Designing a minibinder against a Clostridium protein-tyrosine-phosphatase

The target is a protein-tyrosine-phosphatase from Clostridium, with this sequence: MNILFVCTGNTCRSCMAEAIFNYINDNKDICSRSVGLSIVKGSVTSLNSAEIVKSKLGLDLTKRKAIQCSKDDIKNSNIILTMTSHMKDMLISAFPEEKEKIFSLNEYVGVKGDIIDPYGGTITFYEKTFFDLEKSIRLLLEKLKGDRV

The binder starts out as: QREFERERERDPGDEELDKMMLKAARKLAKGGKEENKKVYKKMRKKLIERGSYRARELLPLLEFLYKVFTQ

In silico complex, binder last:
Amino acid sequence: MNILFVCTGNTCRSCMAEAIFNYINDNKDICSRSVGLSIVKGSVTSLNSAEIVKSKLGLDLTKRKAIQCSKDDIKNSNIILTMTSHMKDMLISAFPEEKEKIFSLNEYVGVKGDIIDPYGGTITFYEKTFFDLEKSIRLLLEKLKGDRV
Amino acid sequence: QREFERERERDPGDEELDKMMLKAARKLAKGGKEENKKVYKKMRKKLIERGSYRARELLPLLEFLYKVFTQ
Repeated sequence: MNILFVCTGNTCRSCMAEAIFNYINDNKDICSRSVGLSIVKGSVTSLNSAEIVKSKLGLDLTKRKAIQCSKDDIKNSNIILTMTSHMKDMLISAFPEEKEKIFSLNEYVGVKGDIIDPYGGTITFYEKTFFDLEKSIRLLLEKLKGDRV
Repeated sequence: QREFERERERDPGDEELDKMMLKAARKLAKGGKEENKKVYKKMRKKLIERGSYRARELLPLLEFLYKVFTQ
């Protein structure tokens, strides 16, 4: 089973989500990746995101390059989890055949609201984003354990 | 801090903008190259002129959909 986390640039929210998921997950049959809908070519993990991930998980993402989302990423992933409801709605409208596997992360796990873009905020806001992602991803992992997959 | 939060507040025109964007997404997914170019240019101009936080969030989605379905 593969899970795809989606945000805009793949330098903040979705790459943190990927790192958190793969760090906590103990099921070798499940993995996660992350992509951005519209990346800046050649961009890497934002400094604030990399600092928070290093501090919390001991992982160094400073040289991790953003990955541009493709049609194949949508078609070939088992579950697609977007950072916001708007991303989910637009992907479903454009890929209606894939609608059953496209959710916002928080919707999928029963948490109200979206994962807010920390861009332009302070390091404290990036830390809050990390905490919100960790909470939702722990719920995600519990949900996946209850699933017969 | 207050500016960061205020910028993210919902704009009065956001519902109409969301509806227009959903319609554009469906058209891009079904249309041919010439039709899609027209849909993309019209919607892109609308988002740039609007300039709201929601419009800036939607622009990357439009760019993605145009690339994916128009090649």

Every structure and binding outcome here is a computer prediction, and none comes from an experiment.

Our first trial makes F4R+R54K in the starting binder, our template. F4, in helix 1, lies against the target's P118, G120, G121 and F125, while R54, in helix 4, hydrogen-bonds to the target's H86. The result is expected to be a weaker binder. K54 keeps the hydrogen bond, but R4 only grazes the target's Y119 and G120. Losing a flat ring against this loop may be the cost, though the mutations are not tested separately.

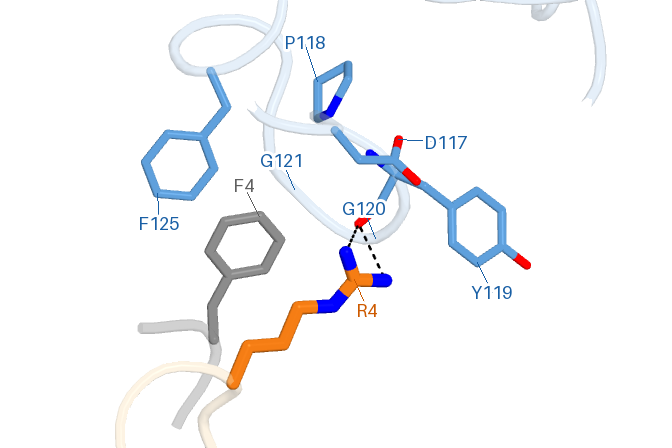
F4R beside the target's D117 to G121 and F125, with the old side chain gray, the new one orange and target residues blue. The close-ups each come from a single predicted structure, whose polar contacts are dashed; the text goes by what most predictions agree on, which may be fewer bonds.

Next comes F4L+V68P, which changes that same phenylalanine and a helix 4 valine resting on the target's K71. The predicted loss is large, and the binder can no longer be placed reliably. Proline lacks the backbone hydrogen a helix needs, so it is a natural suspect, but leucine may contribute.

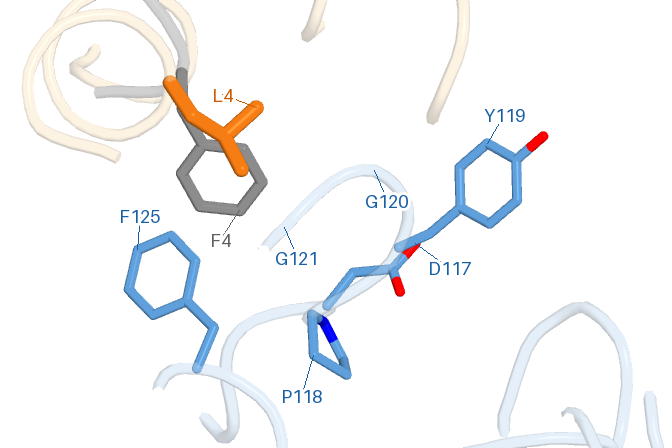
F4L near the target's D117 to G121 and F125.

Now take D18R+F69W. D18, in helix 2, brushes the target's H86 and M90, and F69, in helix 4, sits against its K71, A94 and F95. Predicted binding is about the same, so the template stays. R18 meets the target's H86 and forms a salt bridge with its D89, while the bulkier W69 only skims its S93 and A94. The binder shifts, making and breaking other contacts, and these effects may cancel.

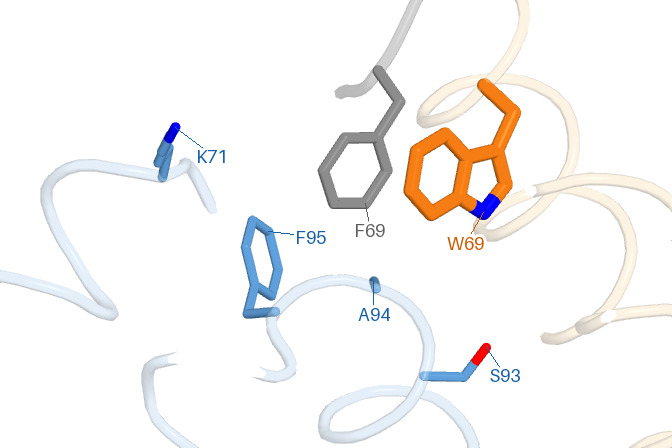
F69W with the target's K71, S93, A94 and F95.

E7A shortens a helix 1 glutamate that has no lasting contact with the target. The prediction hardly moves, and we keep the template. Alanine makes no steady contact either, which probably explains the indifference.

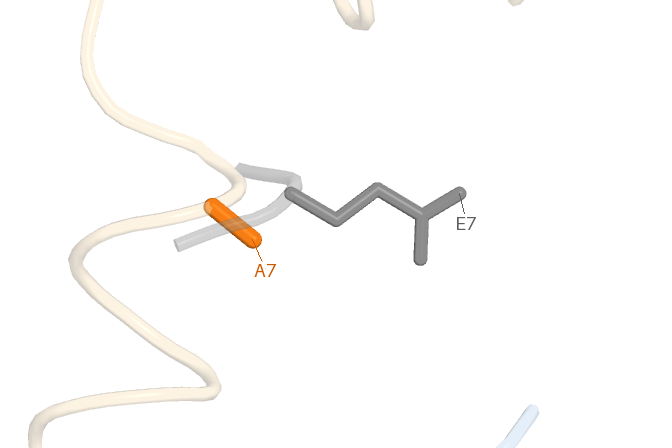
E7A, with no target residue close enough to draw.

With M21F, we change a helix 2 methionine that leans on the target's M90. This is expected to be a much stronger binder, and it becomes the template. F21 keeps that contact, and the binder's F64 and L65 now reach the same methionine. The rigid ring plausibly helps helices 2 and 4 close into a hydrophobic cluster around it.

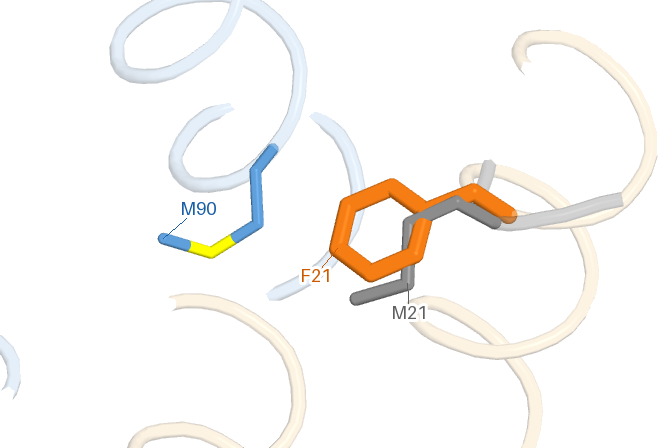
M21F next to the target's M90.

The following trial is F4I+E63D. In this template F4 has no steady partner, and E63, in helix 4, only grazes the target's S38. We get a large predicted loss, with no trustworthy placement of the binder. Such sparse contacts don't explain it. Both new residues favor helices less than the old ones, which might matter.

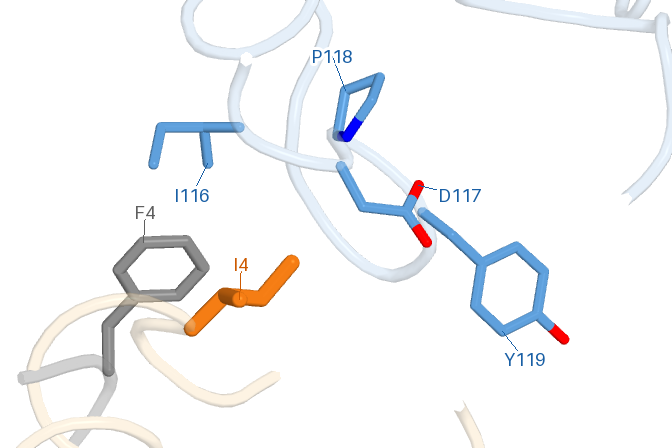
F4I near the target's I116 to Y119.

Consider D18L+K67R. D18 now holds no stable contact, and K67, in helix 4, just reaches the target's Q68. The pair brings a predicted gain and is carried forward. L18 settles against the target's H86, and R67 lightly touches its L37, S38 and Q68. Added nonpolar contact, one less negative charge near the target's D89, or arginine's longer reach could each help.

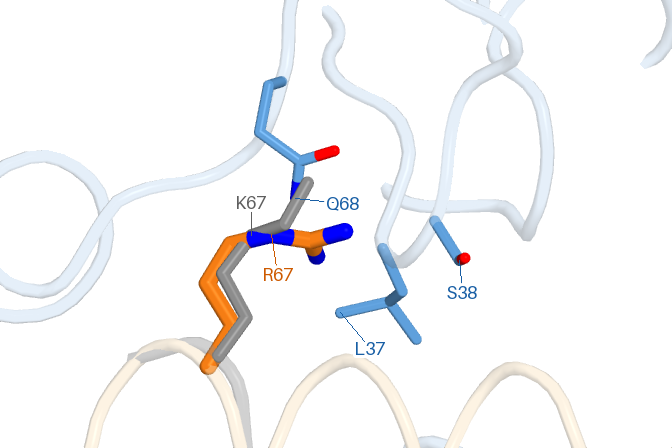
K67R with the target's L37, S38 and Q68.

R67S+F69P alters that new arginine, with its light contacts, and the phenylalanine lying on the target's K71, A94 and F95. A much weaker binder is expected. S67 has no steady contact, and P69 retains only a glancing one with the target's K71. Despite a few new contacts elsewhere, losing the ring and putting proline in the helix probably hurts, and serine may add to it.

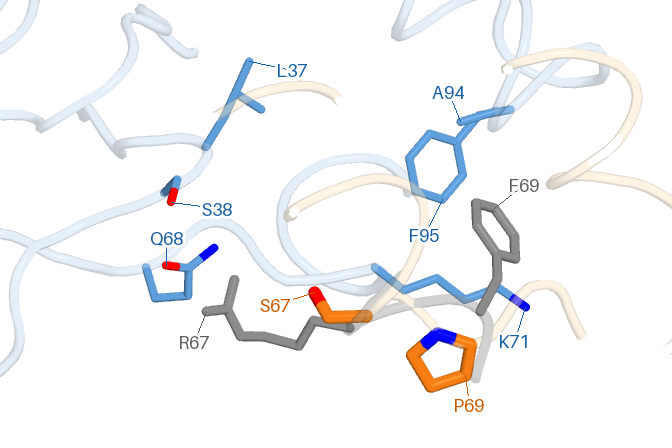
F69P+R67S with the target's L37, S38, Q68, K71, A94 and F95.

In L22E+L58N, the helix 2 leucine rests on the target's D89 and M90, and the helix 4 leucine brushes its H86. Here the predicted loss is large. N58 gains a hydrogen bond to that histidine, but E22 leaves the target's D89, and the binder's F64 and L65 come off the target's M90. Two polar replacements seem to loosen the hydrophobic cluster.

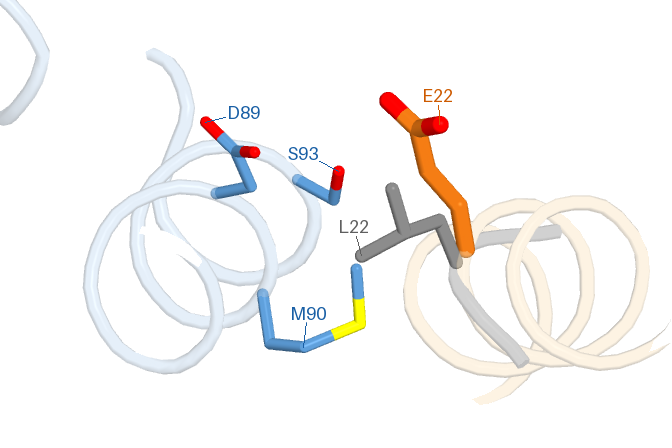
L22E with the target's D89, M90 and S93.

We turn to Q1N+E57R. Q1, at the binder's tip, grazes the target's F125, and E57, in helix 4, grazes its T84 and H86. Predicted binding is essentially unchanged, and neither mutation is kept. N1 skims the target's T122, and R57 forms a salt bridge with its D117. Exposed charge pairs compete with water, which may be why this one brings no visible benefit.

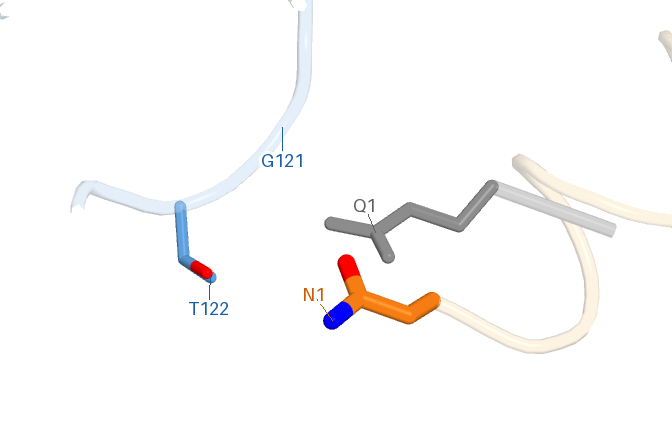
Q1N near the target's G121 and T122, with the old binder laid onto the new pose.

L61V changes a helix 4 leucine nestled against the target's L37, M87 and M90. It is expected to be a far weaker binder. Valine no longer reaches the target's M87, and the binder's F64 and L65 again lose the target's M90. Being hydrophobic is apparently not enough, since the position seems to need leucine's length, and perhaps its preference for helices.

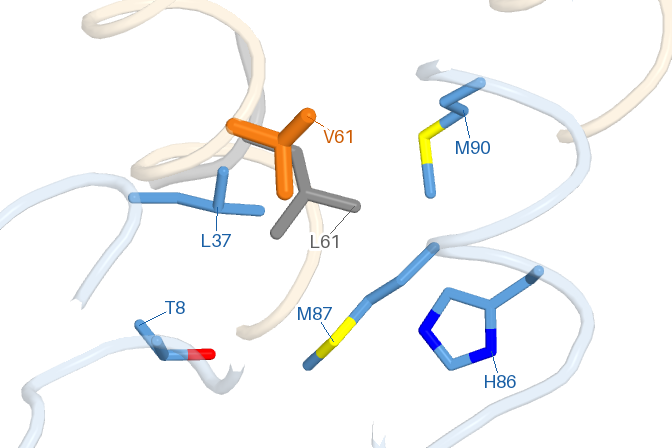
L61V among the target's T8, L37, H86, M87 and M90.

L22K returns to the leucine on the target's D89 and M90. The outcome is a large predicted loss. Lysine still touches that methionine but forms no salt bridge with the aspartate. The binder's L61 loses the target's M87, and F64 and L65 lose the target's M90. With both charges now tried here, the likely issue is the missing leucine, whichever charge replaces it.

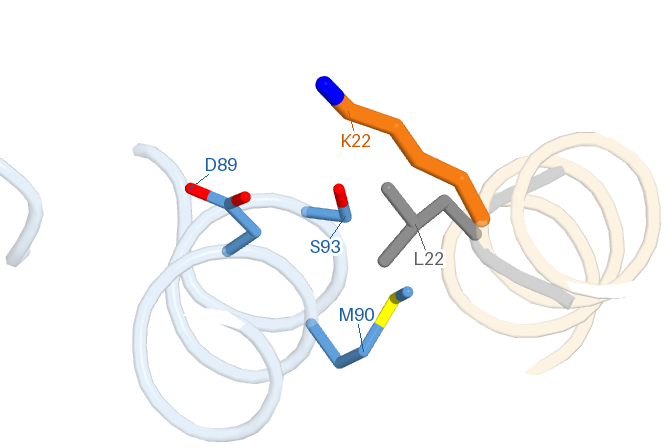
L22K with the target's D89, M90 and S93.

R8F+R54M replaces two arginines, R8 in helix 1 against the target's I116 and R54 against its H86. This design is expected to be a stronger binder and takes over as the template. F8 has no steady contact, while M54 stays on the histidine and the binder's L58 joins it. A more nonpolar surface may suit that ring, though we can't assign the gain to either mutation.

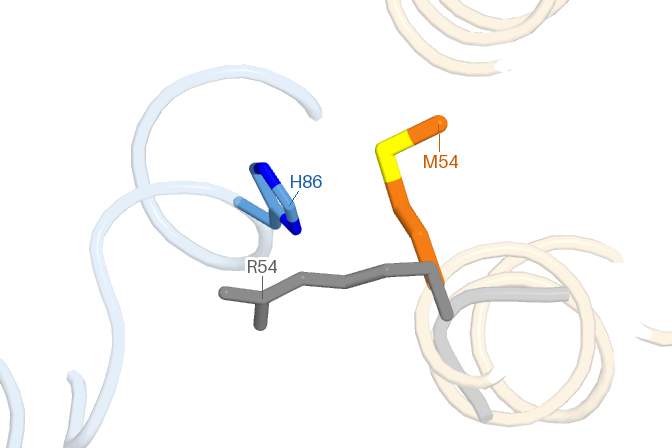
R54M beside the target's H86.

Then comes R26M+F64L. R26, in helix 2, lies on the target's S93, and F64, in helix 4, spans its L37, C69, M90, L91 and F95. There is a large predicted loss, and the binder's position becomes uncertain. Leucine probably cannot fill the broad hydrophobic site that the ring occupies, although the arginine's removal could also count.

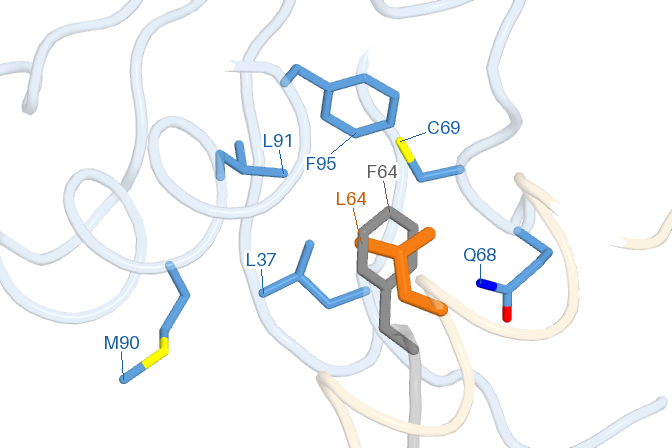
F64L among the target's L37, Q68, C69, M90, L91 and F95.

E57D shortens a glutamate that, in this template, hydrogen-bonds to the target's H86. Expected binding stays level, and the template stands. D57 has no lasting contact, which suggests that the hydrogen bond contributes little.

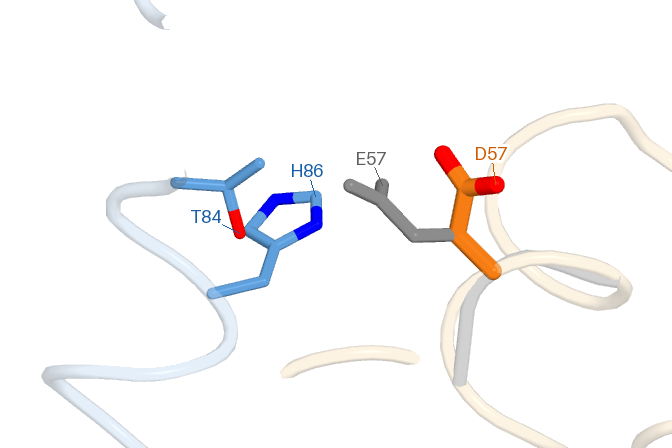
E57D near the target's T84 and H86.

L18N puts a polar amide in place of the leucine on the target's H86. Again the prediction is much the same, and the template is retained. N18 only brushes the histidine, so close packing here looks optional. The earlier predicted gain from D18L+K67R may owe more to removing aspartate or adding arginine.

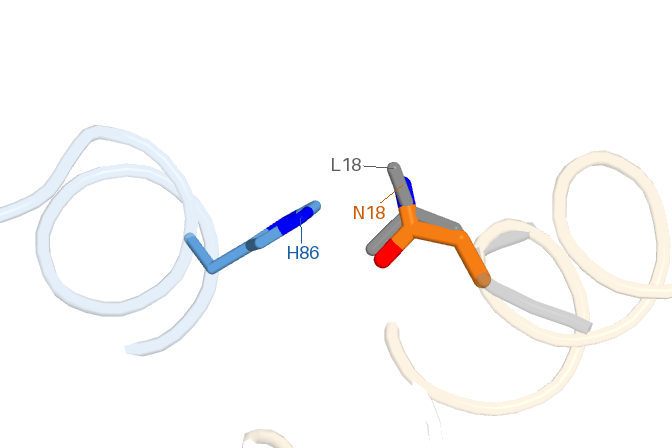
L18N beside the target's H86.

L22A+R26E changes two helix 2 residues, which touch the target's D89 and S93 respectively. We expect a much weaker binder. E26 still meets the serine, but A22 touches the target's M90 instead of its D89, and the binder's F64 and L65 slip off that methionine. Every replacement of L22 shows this slip, suggesting that leucine supports the cluster, though E26 may share responsibility here.

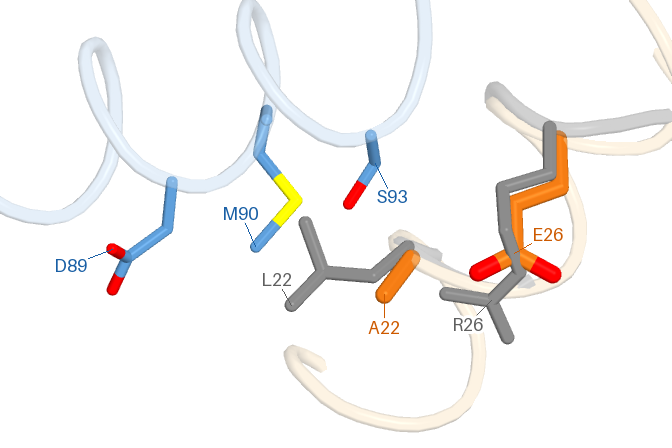
L22A+R26E with the target's D89, M90 and S93.

The best design overall carries R8F+D18L+M21F+R54M+K67R and is expected to be a far stronger binder than the start. Its sequence is: QREFEREFERDPGDEELLKMFLKAARKLAKGGKEENKKVYKKMRKKLIERGSYMARELLPLLEFLYRVFTQ

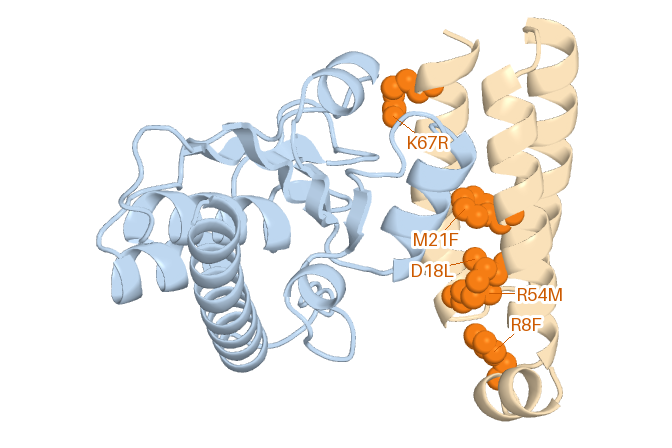
The final complex, with the target pale blue, the binder pale orange and side chains that differ from the start as orange spheres.

So what does this target want? The predictions favor a hydrophobic cluster from helices 2 and 4 around the target's M90. The clearest single-mutation evidence supports phenylalanine at binder position 21 and leucine at 22 and 61. The binder's L65 completes the cluster, and aromatic F64 and F69 cover the neighboring surface toward the target's F95, although those two were only changed in pairs. The favored design also places M54 and L58 against the target's H86, and R67 by its Q68.

Binder positions 18 and 57 tolerate several side chains, and designs adding salt bridges there show no predicted gain. The predictions argue against charge at 22, a shorter side chain at 61 and, less directly, proline in helix 4. They also suggest caution with F4, since every pair that replaces it gives a predicted loss, even though it makes no steady contact in the final design.